# Reading the interface between a nanobody and adenylate kinase

The starting design was a 119-residue nanobody (VHH), modelled against adenylate kinase from Hyphomicrobiales with all three CDRs and part of its framework in contact.

Target sequence: MRLVLLGAPGAGKGTQADAISKRYCVPHLSTGDILRAEVRSETKLGLAIRSTIDSGKLVPDDVIADVVAQRLLQGDAARGFILDGFPRSVPQARWLDGLLSDDRIDAVVELVVDEAVVLARVINRARLARENATDVRKDDDVETMRVRLEAYKVATLPLSAYYERQGLLHRIDGMMAVDRVTAEIFKAADATMRGRPVDAC

Starting design: EVQLVESGGGLVQPGGSLRLSCAASGRTIEAFDTGWFRQAPGQEREFVALIQAGGGGTDYSDSAKGRFTISRDNAKNTVYLQMNSLKPEDTGVYFCAADNFYFEDEVYWGQGTQVTVSS

Predicted complex (target, then binder):
Amino acid sequence: MRLVLLGAPGAGKGTQADAISKRYCVPHLSTGDILRAEVRSETKLGLAIRSTIDSGKLVPDDVIADVVAQRLLQGDAARGFILDGFPRSVPQARWLDGLLSDDRIDAVVELVVDEAVVLARVINRARLARENATDVRKDDDVETMRVRLEAYKVATLPLSAYYERQGLLHRIDGMMAVDRVTAEIFKAADATMRGRPVDAC
Amino acid sequence: EVQLVESGGGLVQPGGSLRLSCAASGRTIEAFDTGWFRQAPGQEREFVALIQAGGGGTDYSDSAKGRFTISRDNAKNTVYLQMNSLKPEDTGVYFCAADNFYFEDEVYWGQGTQVTVSS
């Protein structure tokens, strides 16, 4: 199973990625985690990324693409993966299709959210944290969440259209209870497998 | 380590135009999803426009569509908001915000620039 996971901030993407990883025995590949690990590893590529960041420059798309390609070559990704945070654009999606060639993406799952509901949840959690004298989570800053929701909308519209044209996109209501969201993801992904056995982890 | 400085605000008559600038230092603005938000006295900060990192994807609030245009000049490391057909309802402090999706950095905000639309 080779899956791209799209999800707005506040959609519970991490929880669902864990469930998918366990069901299909594939690694969850977060682009942010891959980039940080590469920088820490002090590989040739990691040192180039660190140098770019230290000089205050943009990490080029071809460098990000190389990091993703190297990660996909590792043995644990040979039978599939869940990509999270990549692609973020149609050019990146086209590059990924070219890289995978015959090992194509099986499904793209988009967790759809109601922006107003997400913001209301952030406001409520921040209030409860203050009332309980606990730290307000980074993700519970309303102003930060406003920016990230708008940024996600801009990125997602053309990317969702790209995958929808290929018949790969499954939009799932991310506002449902967590176990219902998981069930809908498995229903969509299992249909893509068309009765093929899922190996045990 | 990204600093954002807004400029170009001022007093303008209804129907007039202004161009706001968000100049970035410390990092290349192209690496960020960059947006404009505004706040009138006694109101919550509201979305105006956003331009995607690396690409040219844009989004606008309903009130900005057709009147405002967001753009980026990578050579000047600056994001612009061209505001046409200004209305008194557009009055407020305009903030630039930048978010680097890949590194889960904090969102960076400018100090704001005042826009006043009145006769």

Numbering runs sequentially along each chain, without an antibody scheme. Binder CDR1 lay along the target loop at G56 and L58. In CDR3, binder F101 rested on target R88, while Y102 and F103 reached a hydrophobic patch around target L35 and I53. CDR2 and the framework covered the target helix running from E143 to V154.

All structures and outcomes here were computed, with each effect judged by comparing how predicted interfaces scored. Every variant was made from, and compared with, the best design so far, called the working design.

## E30D + Q52H

This variant ranked far lower than the starting design. Binder E30 in CDR1 had leaned on target L58, while Q52 in CDR2 had touched target V154 and hydrogen-bonded to the R88 backbone. With a shorter acid and an imidazole ring in their places, no reliable pose emerged, and neither change could be singled out.

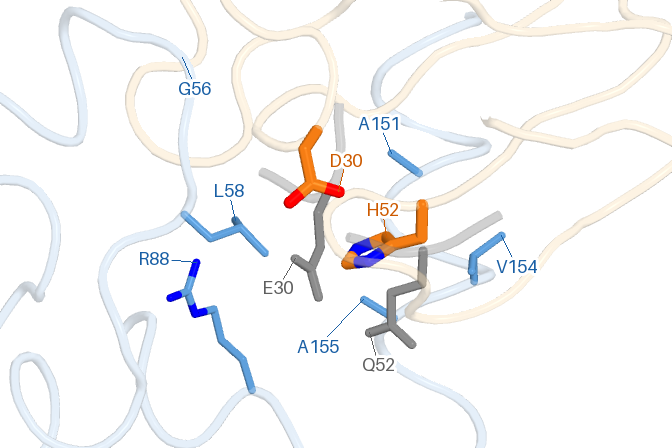
Binder E30D + Q52H near target G56, L58, R88 and V154, with old side chains gray, new ones orange and target residues blue. These views use one predicted model apiece and draw its polar contacts as dashes; the description keeps to bonds found in a majority of the models.

## Q52M + E104D

Predicted affinity was far lower, again without a dependable pose. Methionine lacks the amide with which binder Q52 could bond to target R88, and CDR3's E104 had only grazed target R36 and R148. The lost amide was a possible cause, but the pair left that open.

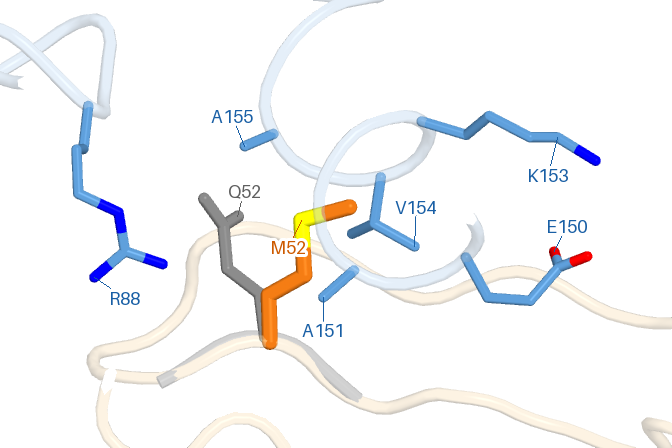
Binder Q52M near target R88, A151 and V154, with the variant laid onto the earlier design's pose.

## E30F

The variant ranked worse. Phenylalanine lay against target L58 just as glutamate had, and binder T28 picked up contact with target G56. These contacts did not explain the drop, though an aromatic ring may have been a poor match for this partly polar loop.

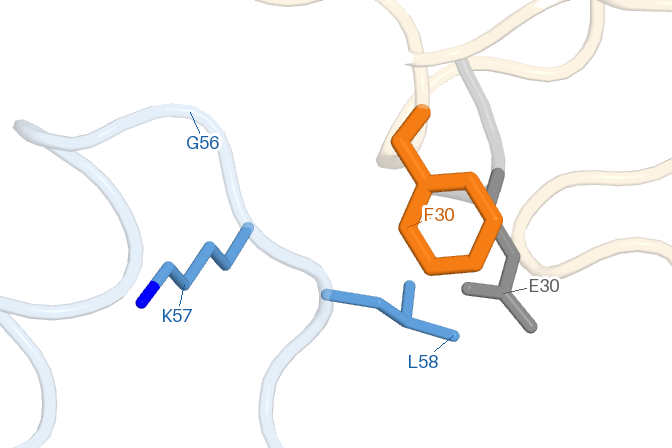
Binder E30F beside target G56, K57 and L58.

## L50Y

Tyrosine at this CDR2 position was inferior by the score. It met the same target residues as leucine, E150, A151 and V154, but binder D33 lost contact with target A151. The larger ring may have disturbed a close fit against the helix.

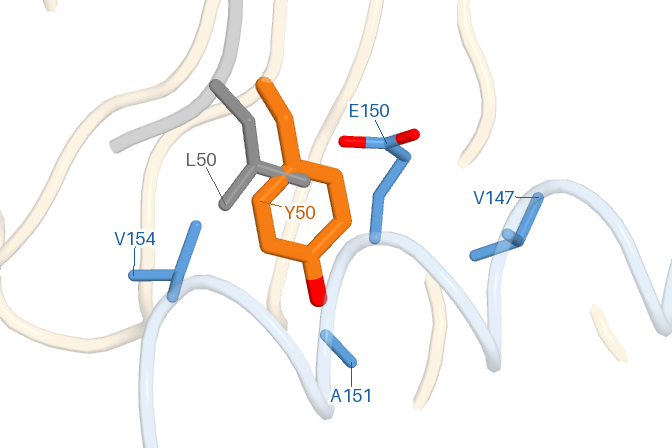
Binder L50Y against target V147, E150, A151 and V154.

## L50N

Asparagine ranked far worse, and the complex could not be placed with confidence. It is close to leucine in size but polar, which suggested that target A151 and V154 were better covered by a nonpolar side chain.

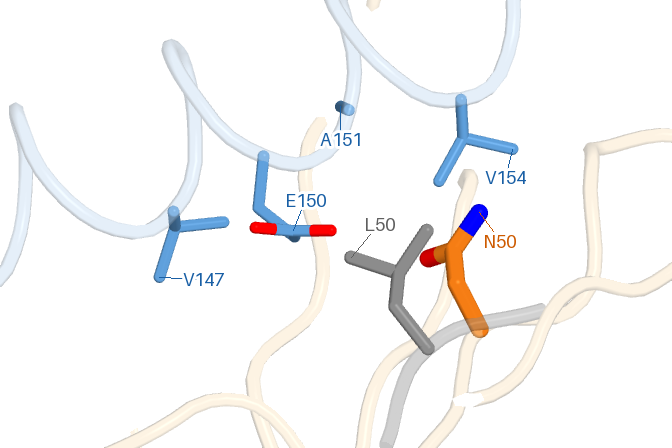
Binder L50N with target V147, E150, A151 and V154.

## Q52N

This change ranked higher and entered the working design. The shorter amide kept its contact with target V154 but gave up the hydrogen bond to the R88 backbone, so that bond was evidently dispensable. CDR1 also shifted: binder T28 and A31 settled against target G56, while T28 lost a hydrogen bond there and A31 left target L58. The shorter side chain may have let the binder seat differently, though the contacts offered no clear cause.

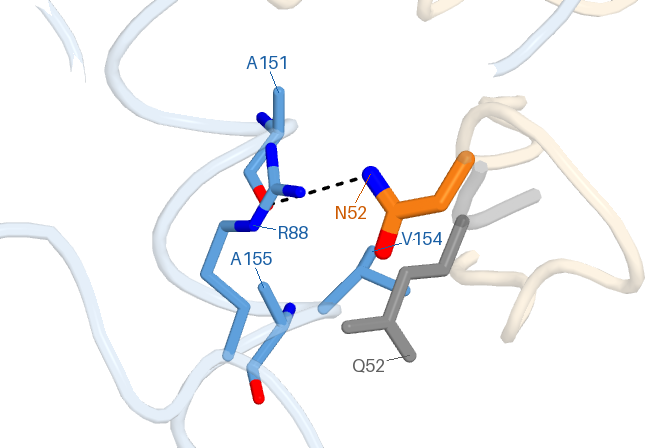
Binder Q52N near target R88, A151, V154 and A155.

## T28S + F101Y

Predicted affinity rose, and both changes were carried forward with N52. In CDR1, S28 kept threonine's backbone pairing with target S55 and its contacts with G56 and K57, but dropped a second hydrogen bond to S55. In CDR3, Y101 stayed on target R88, added a hydrogen bond to it through the backbone, and reached L58.

Binder R27 came off target G56, while binder E30 gained a backbone pairing with G56 and contact with K57, and binder A31 returned to L58. Closer engagement of this loop plausibly helped, but the credit could not be divided.

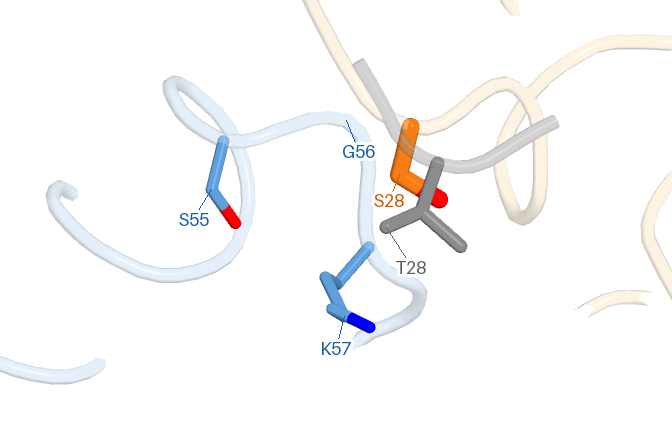
Binder T28S along target S55, G56 and K57.

## T58S + Y101F

The pair ranked far lower. In CDR2, binder position 58 only brushed target V154 with either side chain, and F101 retained tyrosine's contacts with target L58 and R88. The differences lay elsewhere. Binder E30 lost its hold on target G56 and K57, and binder A97 left target V147, while new contacts appeared at target K138, R148 and A151. Since two changes came together, this did not establish that the tyrosine hydroxyl was needed.

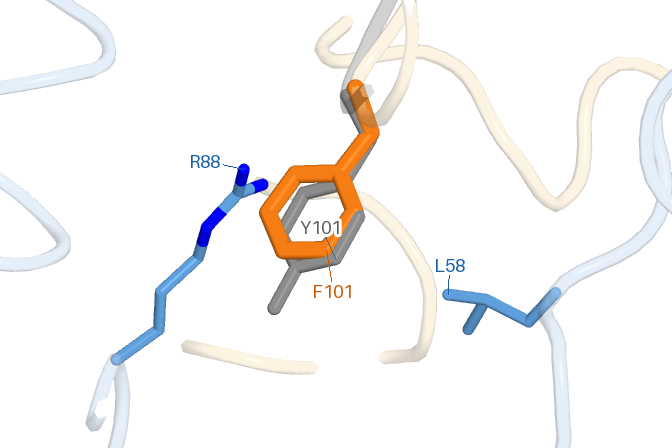
Binder Y101F beside target L58 and R88.

## E30D

On its own, this shortening was inferior by the score. Aspartate kept the backbone pairing with target G56 and even formed a salt bridge with K57, but it no longer reached L58. Binder Y102 also lost target I53. The new charge pair apparently did not repay the lost packing.

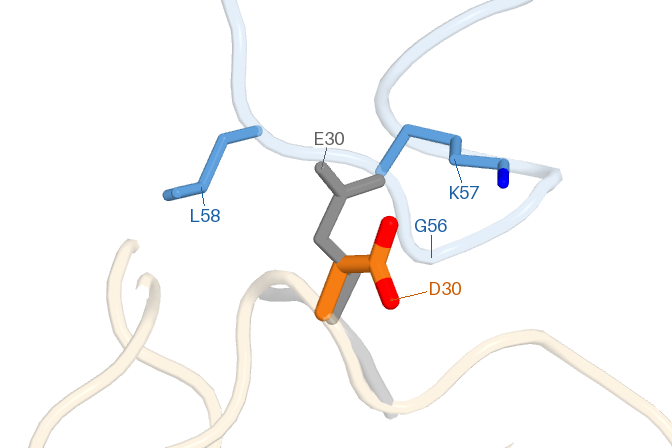
Binder E30D next to target G56, K57 and L58.

## E30V + N52P

Predicted affinity fell sharply. Binder V30 still touched target K57 and L58 but lost the backbone pairing with G56. P52 made only glancing contact with target V154, and binder E104 lost a backbone hydrogen bond to target R148. Branched valine and rigid proline both restrict backbone shape, so either could have distorted its loop.

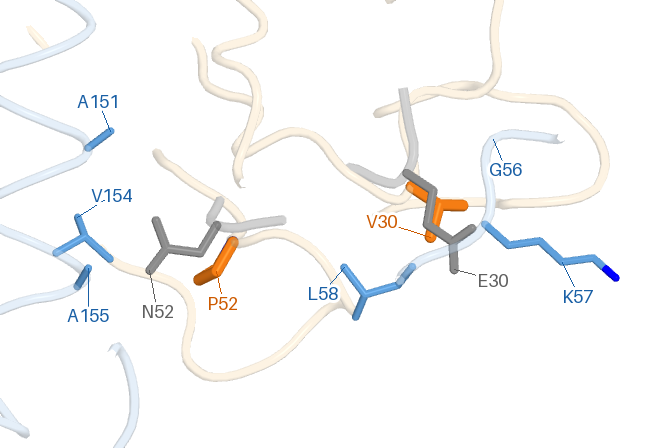
Binder E30V + N52P with target G56, K57, L58, A151 and V154.

## R27Y + E30Q

This variant ranked far worse. In the working design, CDR1's R27 hydrogen-bonded to the backbone of target I53 and D54, whereas tyrosine found no lasting contact. Q30 kept only target L58. The backbone pairings from binder S28 to target S55 and binder A31 to target G56 also disappeared, suggesting that CDR1 had loosened as a unit.

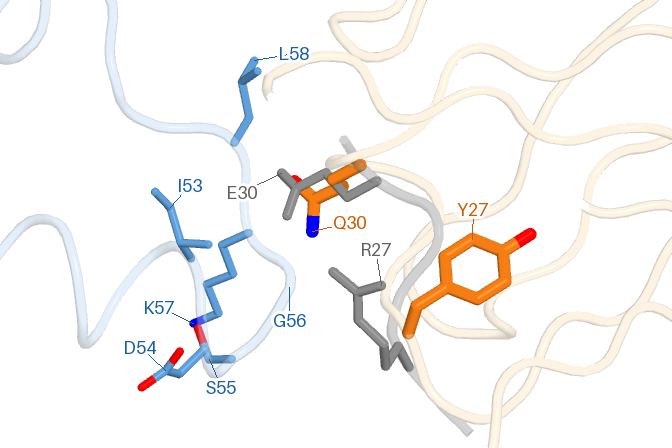
Binder R27Y + E30Q along the target stretch from I53 to L58.

## R27K

Lysine ranked about level with arginine, so R27 stayed. Binder K27 rested against target S55 and G56 in place of the hydrogen bonds to I53 and D54. Those particular bonds therefore seemed replaceable, at least with another long, positive side chain.

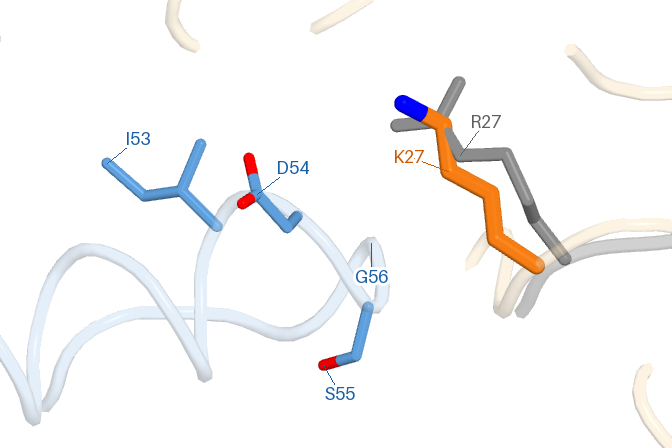
Binder R27K near target I53, D54, S55 and G56.

## A31Y + A53K

The result was far inferior by the score, with no trustworthy pose. CDR1's A31 had paired with the backbone of target G56 and nestled against K57 and L58, while CDR2's A53 had just skimmed L58. Two much larger side chains may have crowded this loop, though their separate effects were unknown.

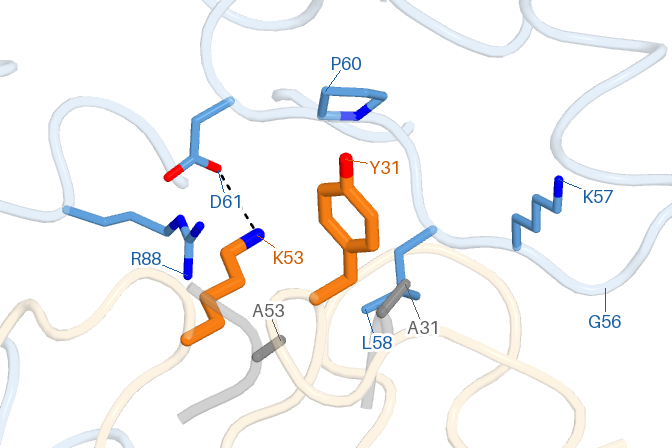
Binder A31Y + A53K around target G56, K57, L58, D61 and R88.

## E30Y

Tyrosine ranked far lower. It kept target L58 but lost K57 and the G56 backbone pairing, and binder R27 and S28 lost their hydrogen bonds to target I53, D54 and S55. CDR3 gained a salt bridge to target R148 and contacts with L35 and I64, which apparently could not offset the loosened CDR1. Neither aromatic tried at position 30 had matched glutamate.

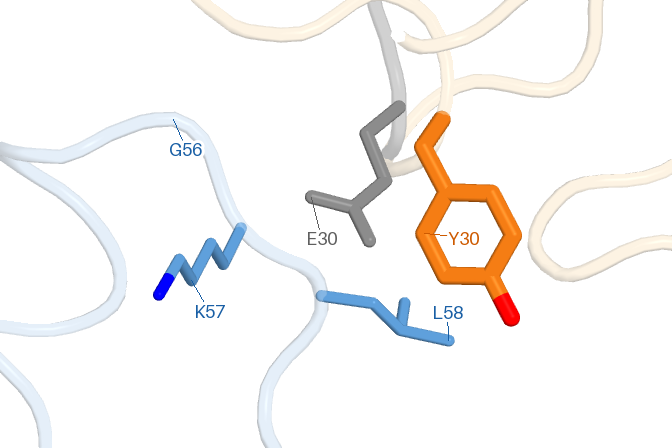
Binder E30Y beside target G56, K57 and L58.

## G54M

Predicted affinity was essentially unchanged, and glycine was retained. Binder G54 in CDR2 had hardly met target L58, and methionine added only faint contacts with target D61, S89 and Q92. Binder N52 also gained target A155. The site seemed to have room for a larger residue without offering it much to grip.

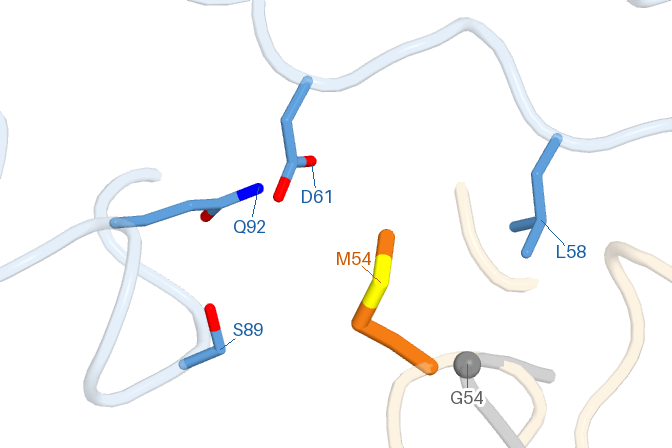
Binder G54M near target L58, D61, S89 and Q92.

## L50R

Arginine ranked far worse. It kept target A151 and V154 but lost E150, despite their opposite charges. Binder D33 came off target A151, binder N52 left V154, and binder D59 lost a salt bridge with K153, against one new contact between binder Y102 and target I64. Together with the tyrosine and asparagine results, this suggested that position 50 needed both moderate size and nonpolar character.

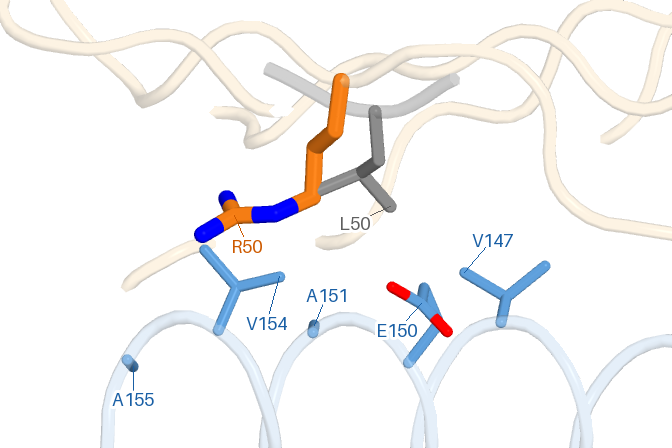
Binder L50R against target E150, A151 and V154.

## R27I + F32N

These two CDR1 changes lowered predicted affinity. Binder I27 lost the hydrogen bonds to target I53 and D54 and only grazed G56, while N32 lost phenylalanine's faint contact with G56. Binder S28 and E30 also gave up their backbone pairings with target S55 and G56. CDR3 gained contacts at target L35 and R148, but either change could have unsettled CDR1 enough to outweigh them.

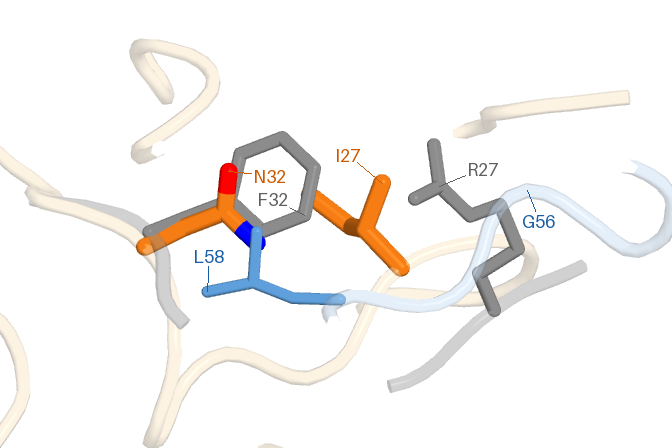
Binder R27I + F32N near target G56 and L58, with the old binder laid onto the new pose.

## D99L

Leucine was superior by the score and was kept. Binder D99 in CDR3 had formed a salt bridge with target R148 at the start, but in the working design it merely lay against V147. Leucine packed against both, while binder E104 traded a backbone hydrogen bond to R148 for packing against it. A nonpolar side chain probably suited the valine and the hydrocarbon stretch of the arginine better than an unpaired acid did.

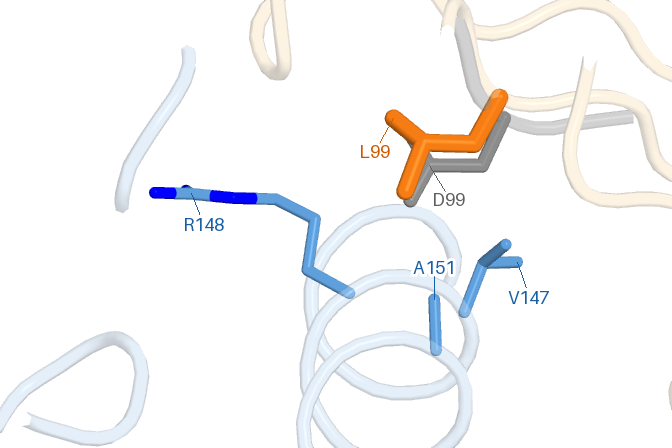
Binder D99L with target V147, R148 and A151.

## The final design and what the target favors

The best design overall carried T28S + Q52N + D99L + F101Y. It ranked far higher than the start and had a confidently predicted interface.

Final design: EVQLVESGGGLVQPGGSLRLSCAASGRSIEAFDTGWFRQAPGQEREFVALINAGGGGTDYSDSAKGRFTISRDNAKNTVYLQMNSLKPEDTGVYFCAALNYYFEDEVYWGQGTQVTVSS

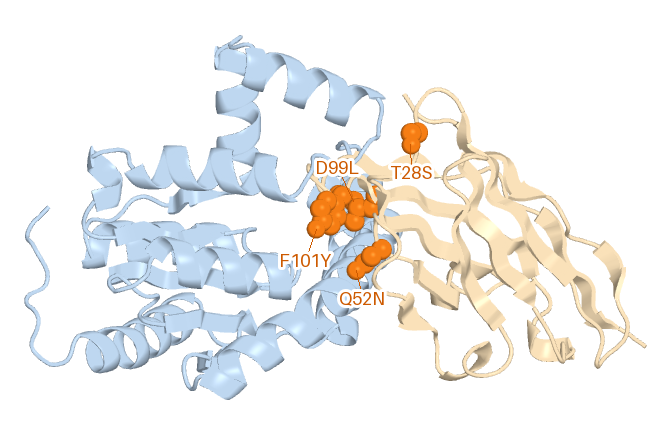
The whole final complex, with the target pale blue, the binder pale orange and side chains that differ from the start as orange spheres.

Along target I53 to L58, the predictions favored a CDR1 that lay close enough to pair backbones, through binder S28, E30 and A31. Glutamate was the preferred residue at 30, reaching both target K57 and L58. Arginine or lysine served at 27, and alanine fitted at 31, though it was never varied alone.

On the target helix, they favored leucine at binder 50 against A151 and V154, leucine at 99 against V147 and R148, and the short amide of asparagine at 52. Binder E104 supplied a salt bridge to target R148 in the final model. Framework residues F37, E44, R45, F47 and W109 also covered this helix, but went untested.

In CDR3, binder Y101 spanned target L58 and R88, although its benefit was never isolated from that of S28. The untested aromatics Y102 and F103 covered the patch around target L35 and I53.

The predictions argued against aromatics or aspartate at binder 30, against bulky, polar or charged replacements at 50, and against changes that loosened CDR1's backbone pairing. Overall, they favored close backbone contact along the target loop and well-sized nonpolar side chains on the helix over simply adding bulk or charge pairs.